# Edits to a minibinder against a HEPN domain-containing protein

The target was a HEPN domain-containing protein from Thermoproteaceae.

Target sequence: MERWLVKAGRYRRYAQRSLAAGEYDLACFLAQQAGEFLLMALLIREAGAGPLTHSLYEMAKRLAQMKSAHVPEDVARCAKSLEEHYIQARYPDARLGPYEEWEAEECLRCLDLLWKWTDGLR

Starting binder sequence: PTTVEDVRELMRADFDKVVSRVLDNEELFERLLARIKEKGGGGNPRVTWEARAEVEAEHLRANQ

Here is the predicted structure of the unmutated complex.
Amino acid sequence: MERWLVKAGRYRRYAQRSLAAGEYDLACFLAQQAGEFLLMALLIREAGAGPLTHSLYEMAKRLAQMKSAHVPEDVARCAKSLEEHYIQARYPDARLGPYEEWEAEECLRCLDLLWKWTDGLR
Amino acid sequence: PTTVEDVRELMRADFDKVVSRVLDNEELFERLLARIKEKGGGGNPRVTWEARAEVEAEHLRANQ
């Protein structure tokens, strides 16, 4: 739990640093990875193991189910949006053109929303 | 054999392994940001990909 949460926090800080530096693709990649590590930590705590998926939405649904909760609509949209960057920001030719500032800002907003929702599940 | 090309091949085969090493060390992360800026990045995944390979190769050579 601590190891995954510490890594999630580090990547969140790195995502914020990357956005501030104008490195928008890296910001989105780190935001997606931070969200994955966050959800993995919570799923390991609840089930003793995490799933073999990079889908933030699937992870969030499973966590909510285990906590007898639901994924709020805004969190669900953010999880679906953020998980796209697992591929798009990872490889050099996965998308046309560079990431823009508004995209990176949305990535960080989505990560923050996800983080706030999971805090409520503690 | 070039370390940069070896790193590129590893990144294609096991991206998470390479990314984990660069991002597990704050010094390496800061070097990555600086390298991307030097290359004229600004949100371009192609530039970020090359910068990662260079930073990782430099790190591996320094730790041989």

All structures and outcomes described here were predicted by computation, and none was measured experimentally.

## E56L

The starting binder served as the first parent, the design on which a variant was built and against which it was judged. Its Glu56, in helix 4, had no stable contact with the target and was changed to leucine. The sequence containing E56L was predicted to bind more tightly and became the parent. Leu56 made no stable contact either, so the contacts did not explain the gain, although leucine may have stabilized the helix.

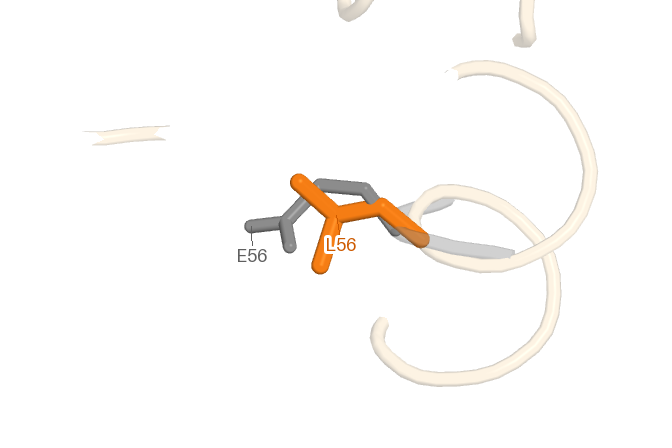
E56L, with no target residue near enough to draw; close-ups show the old side chain in gray, the new in orange and any target residues in blue. Dashes in these pictures mark polar contacts in a single prediction; the text follows the consensus of the predictions, so the two can differ.

## W49Y

Tyrosine replaced the binder's Trp49, which lay in helix 4 against Tyr91 and Pro92 of a target loop. The variant was modelled as neither stronger nor weaker than the parent and was not kept. Tyr49 retained only the Pro92 contact, suggesting that a smaller aromatic ring sufficed.

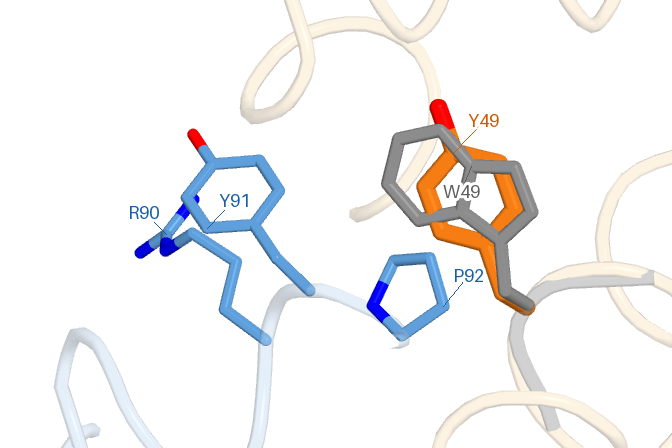
W49Y beside the target's Arg90, Tyr91 and Pro92.

## G42I

Gly42, in the binder loop preceding helix 4, hydrogen-bonded through its backbone to the target's Glu23 and was changed to isoleucine. In the predictions, this variant performed worse than the parent. Ile42 rested on the target's Tyr24, but the hydrogen bond was gone, perhaps because a branched residue could not adopt glycine's backbone shape.

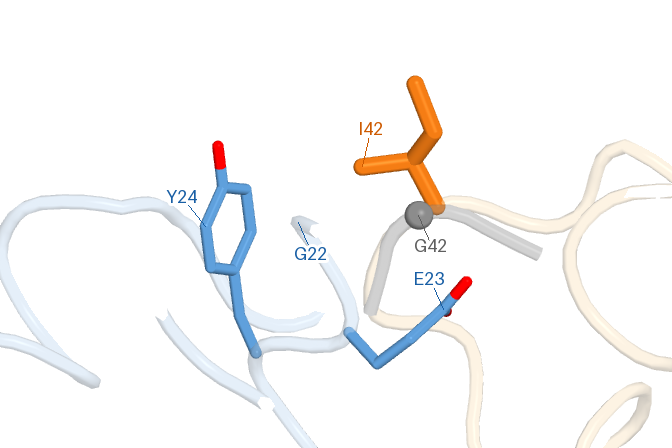
G42I with target residues Gly22, Glu23 and Tyr24.

## G43H

The neighboring binder residue, Gly43, formed a backbone-to-backbone hydrogen bond with the target's Tyr99. After its replacement by histidine, predicted binding deteriorated. His43 kept the bond and touched the target's Tyr24, while the binder's Leu23 reached the target's Tyr14. These additions did not account for the decline, which may have reflected strain in the loop.

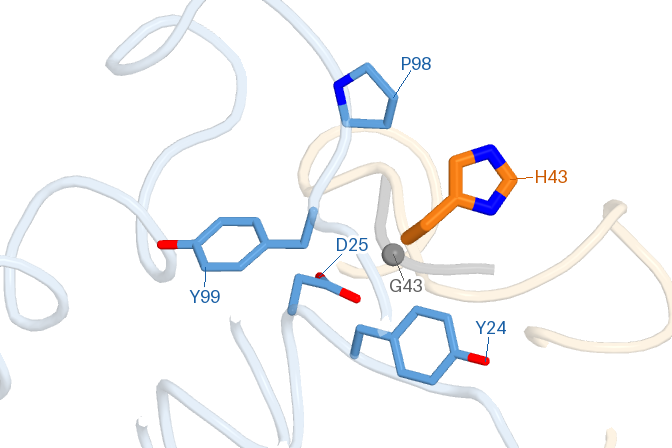
G43H among the target's Tyr24, Asp25, Pro98 and Tyr99.

## P45F

Phenylalanine replaced Pro45, which sat early in binder helix 4 against the target's Asp25 and Tyr99. The computed verdict was far worse. Phe45 left both partners for the target stretch from Ala89 to Pro92, and the binder's Arg46 lost contact with Pro92. The large ring probably did not fit where the compact proline had nestled.

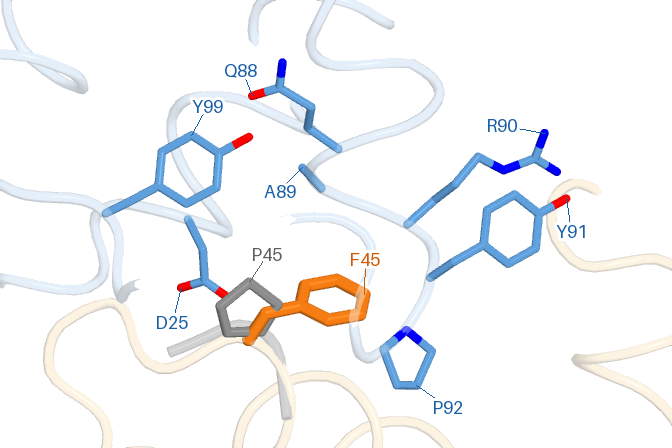
P45F with the target's Asp25, Gln88 through Pro92, and Tyr99.

## F15L

Phe15, in binder helix 2, leaned on the target's Phe29 and Arg90 and was changed to leucine. The resulting sequence bound with about the same predicted tightness, and the parent was retained. Leu15 stayed against Arg90 and exchanged Phe29 for the target's Tyr91, so another hydrophobic side chain apparently could serve here.

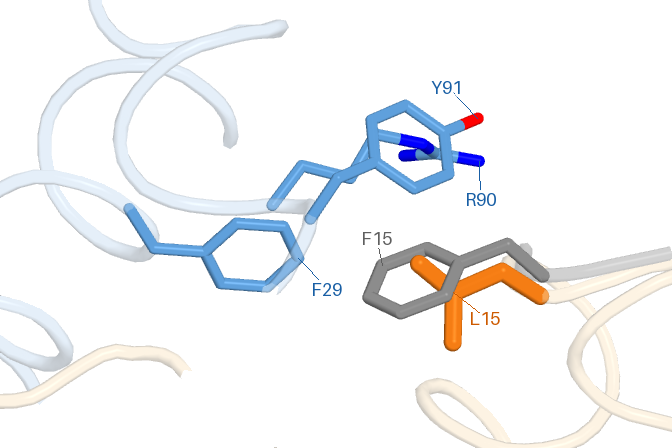
F15L next to target residues Phe29, Arg90 and Tyr91.

## N44D

Aspartate replaced the binder's loop residue Asn44, which only grazed the target's Asp25 and Pro98. This variant was predicted to be a much weaker binder than the parent. Asp44 had no lasting target contact, although the binder's Leu23 and Phe29 gained contacts with the target's Tyr14 and Leu30, respectively. Repulsion between the new negative charge and Asp25 was a plausible cause.

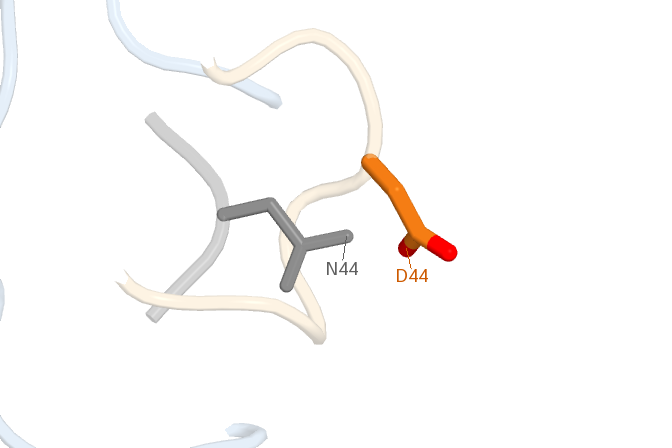
N44D, with the old binder superimposed on the new pose and no target residue near enough to draw.

## G43F

The binder's Gly43, backbone partner of the target's Tyr99, was changed to phenylalanine. The variant performed far worse than the parent in the modelling. Phe43 preserved the hydrogen bond and lay against the target's Pro98. As with histidine, the cost may have come from putting a side chain in a turn suited to glycine.

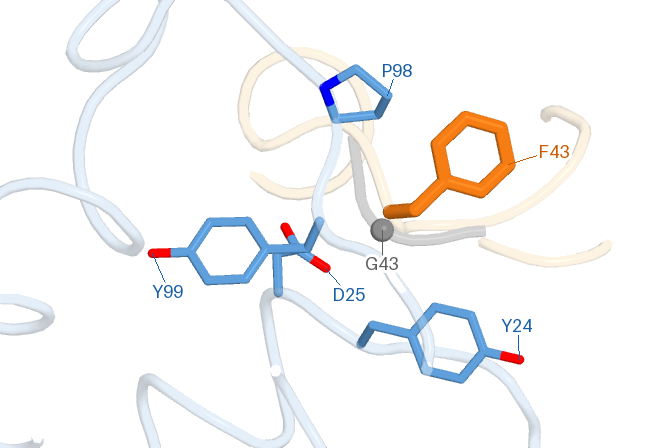
G43F with the target's Tyr24, Asp25, Pro98 and Tyr99.

## I36K

Lysine replaced Ile36 of binder helix 3, which rested against the target's Glu23. Computed binding declined. Despite its complementary charge, Lys36 found no steady partner. Instead, the binder's Arg35 formed a salt bridge with Glu23, and its Leu33 reached the target's Ala21. Meanwhile, binder residues Asp24, Gly42 and Trp49 lost their respective links to the target's Lys7, Glu23 and Tyr91. Removing the hydrophobic side chain seemed to have shifted how the binder sat.

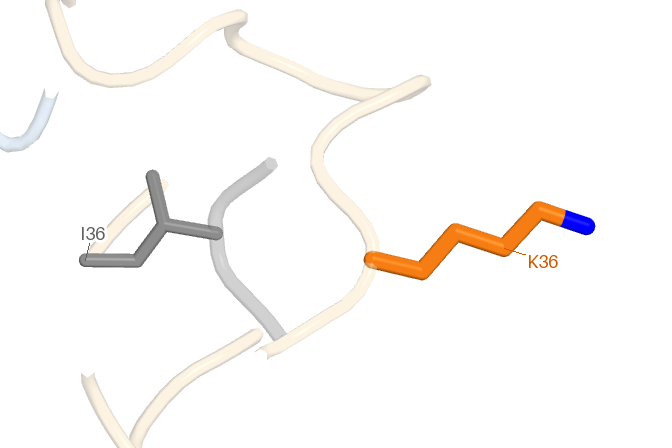
I36K, with the old binder overlaid on the new pose and no target residue within drawing distance.

## P45H

The binder's Pro45, seated against the target's Asp25 and Tyr99, was changed to histidine. The prediction came out worse. His45 touched the target's Asp25, Pro92 and Arg95 and hydrogen-bonded to the backbone of Tyr91, Pro92 and Arg95. Like phenylalanine, it lost Tyr99, and the new bonds apparently could not make up for proline's fit and rigidity.

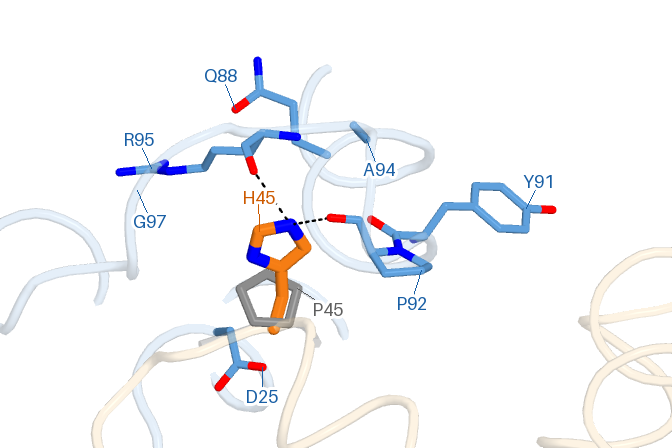
P45H amid target residues including Asp25, Tyr91, Pro92 and Arg95.

## V19A

Val19, in binder helix 2, pressed against the target's Phe29 and was shortened to alanine. The sequence containing V19A bound more tightly in the predictions and became the parent, with E56L retained. Ala19 only brushed that ring, but the binder's Leu32 now met the target's Leu26. The smaller side chain may have let neighboring surfaces settle closer together.

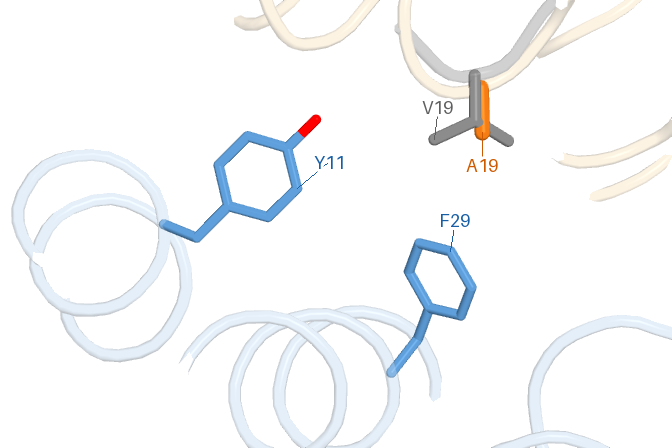
V19A near the target's Tyr11 and Phe29.

## G43Q

Glutamine replaced the binder's Gly43, whose backbone bonded to the target's Tyr99. Compared with its parent, the variant was the weaker predicted binder. Gln43 maintained the bond and touched the target's Tyr24. The penalty thus extended to a flexible polar residue, pointing to the loss of glycine itself as a likely cause.

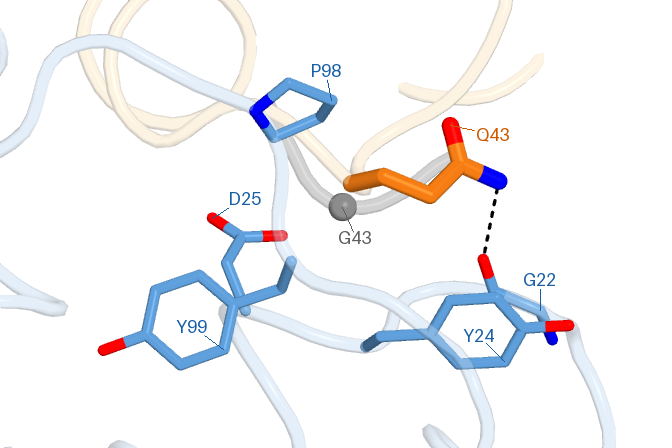
G43Q with target residues Gly22, Tyr24, Asp25, Pro98 and Tyr99.

## W49Y with V19A and E56L

The binder's Trp49, which contacted the target's Tyr91 and Pro92, was again changed to tyrosine, now alongside V19A. The variant's computed performance was on par with the parent's, and tryptophan stayed. Tyr49 reached both partners this time, supporting the inference that either ring could cover this loop.

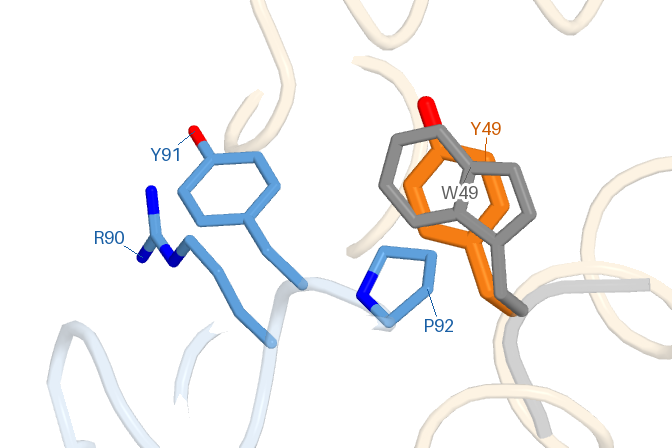
W49Y alongside target residues Arg90, Tyr91 and Pro92.

## I36L

The binder's Ile36, lying against the target's Glu23, was exchanged for its isomer leucine. Predicted binding remained comparable, and the edit was not carried forward. Leu36 preserved the contact, while binder residues Glu26 and Asn44 settled against the target's Tyr14 and Pro98, respectively. Hydrophobic bulk seemed to matter more here than the position of the branch.

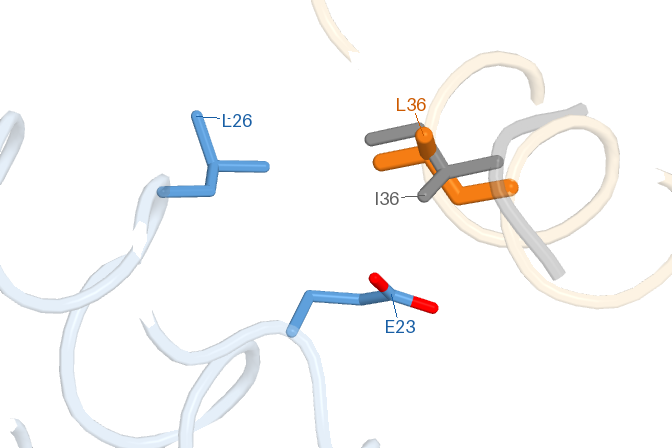
I36L beside the target's Glu23 and Leu26.

## R52W

Tryptophan replaced Arg52 of binder helix 4, which made only glancing contact with the target's Leu26 and Phe29. The computed verdict was better, and R52W joined the parent. Trp52 lay against both residues, and its broad ring probably covered this hydrophobic patch better than the charged arginine had. Elsewhere, the binder's Leu23 left the target's Phe29 and gained contact and a backbone hydrogen bond with the target's Tyr14. The binder's Asp24 lost its salt bridge to the target's Lys7.

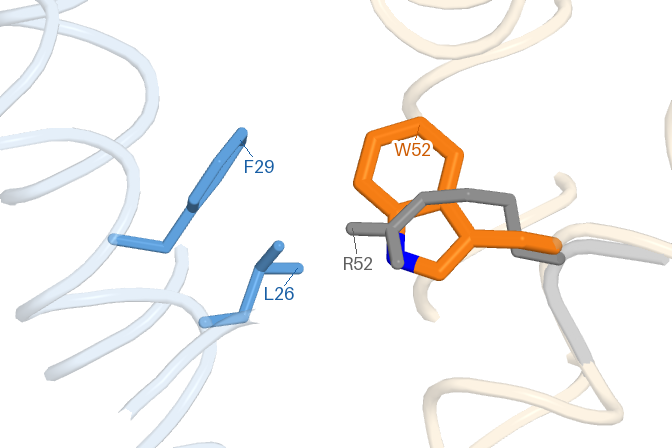
R52W with target residues Leu26 and Phe29.

## F15D

The binder's Phe15, in contact with the target's Phe29 and Arg90, was changed to aspartate. This sequence was predicted to bind far more loosely. Asp15 formed a salt bridge with Arg90 and a hydrogen bond with the target's Tyr86, but no longer touched Phe29. Contacts were gained and lost elsewhere, with binder residues Leu32, Leu33 and Trp49 parting from the target's Leu26, Ser18 and Tyr91, respectively. The polar bonds probably did not repay the cost of partly burying a charge in place of a hydrophobic group.

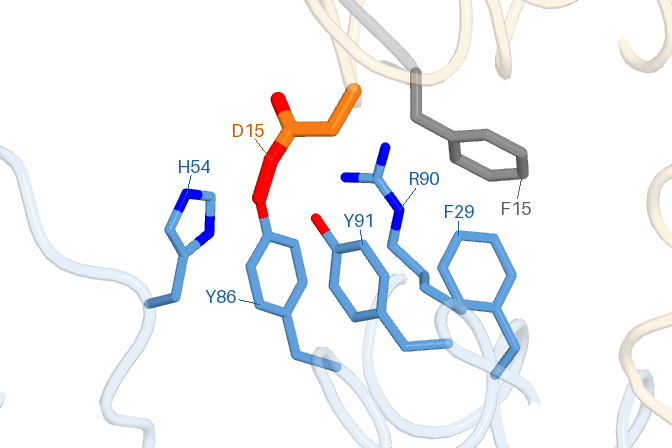
F15D among the target's Phe29, His54, Tyr86, Arg90 and Tyr91.

## T48H

Histidine replaced Thr48 of binder helix 4, which hydrogen-bonded to the target's Asp25. The variant was modelled as much weaker than the parent. His48 still bonded to Asp25, added a bond to the backbone of the target's Ala89 and touched the target's Leu26, which the binder's Trp52 no longer reached. The larger side chain may have crowded the tryptophan away.

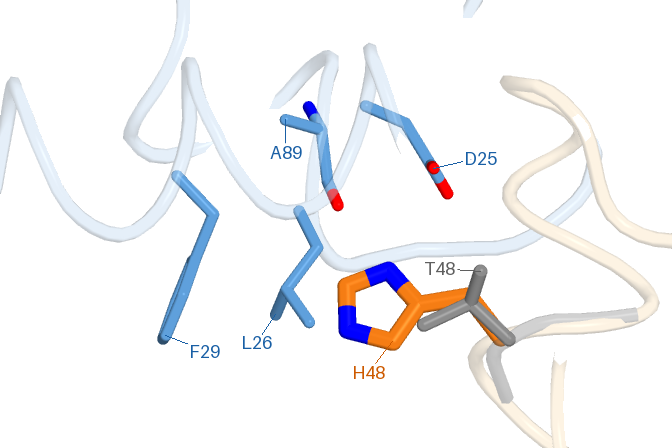
T48H with target residues Asp25, Leu26, Phe29 and Ala89.

## G43V

The binder's Gly43, bonded through its backbone to the target's Tyr99, was changed to valine. The variant's predicted performance fell below the parent's. Val43 kept the bond and touched the target's Tyr24 and Pro98. The binder's Gly42 also gained backbone bonds to the target's Tyr24 and Asp25, and the binder's Pro45 reached the target's Ala89. Again, added contacts apparently did not offset the loss of glycine's conformational freedom.

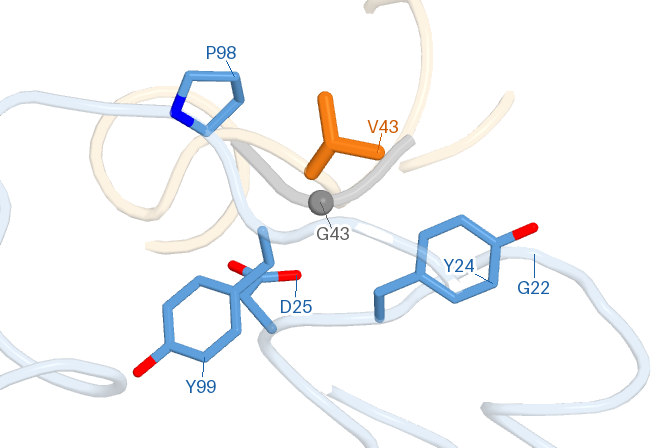
G43V beside the target's Gly22, Tyr24, Asp25, Pro98 and Tyr99.

## F15M

Methionine replaced the binder's Phe15, which rested on the target's Phe29 and Arg90. Modelled binding remained comparable, and the parent was kept. Met15 held only the Arg90 contact, and the binder's Leu23 parted from the target's Leu30. As with leucine, hydrophobic character seemed sufficient without an aromatic ring.

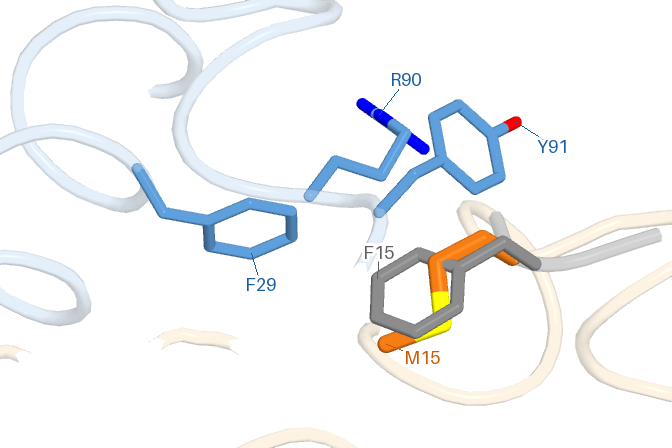
F15M near target residues Phe29, Arg90 and Tyr91.

## V19A, R52W and E56L together

The best design overall carried V19A, R52W and E56L. It was predicted to bind far better than the starting binder, and its interface was modelled with confidence.

Final binder sequence: PTTVEDVRELMRADFDKVASRVLDNEELFERLLARIKEKGGGGNPRVTWEAWAEVLAEHLRANQ

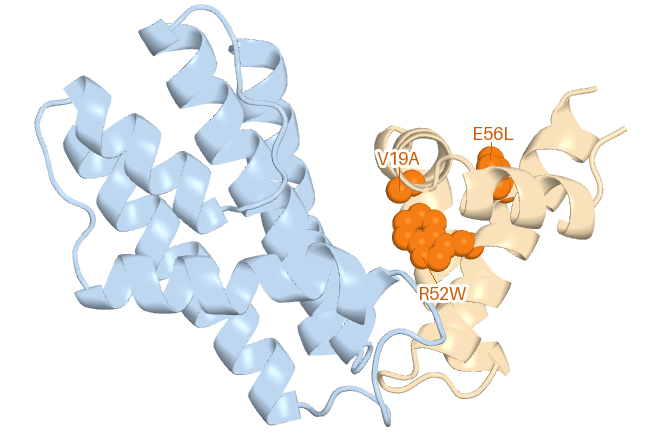
The whole final complex, with the target in pale blue, the binder in pale orange and the side chains changed by V19A, R52W and E56L as orange spheres.

The predictions favored hydrophobic coverage around the target's Leu26, Phe29 and Arg90. On the binder, this meant tryptophan at position 52, a small alanine at 19, and phenylalanine, leucine or methionine at 15. Tryptophan or tyrosine suited position 49 beside the target's Pro92, and isoleucine or leucine suited position 36 beside the target's Glu23. Leucine was preferred to glutamate at 56 without any stable target contact.

Other binder residues carried the interface but were never edited, so their preferences remained untested. Asp16, Asp24, Glu30 and Arg46 formed salt bridges with the target's Arg90, Arg10, Arg17 and Asp93, respectively, while the binder's Leu23, Phe29, Leu32 and Leu33 lay along the target's helices.

Where the binder loop entered helix 4, facing the target's Glu23, Asp25 and Tyr99, the predictions favored keeping Gly42, Gly43, Asn44, Pro45 and Thr48. They disfavored added bulk in this segment, aspartate at 15 or 44, and lysine at 36, even when such edits created new contacts.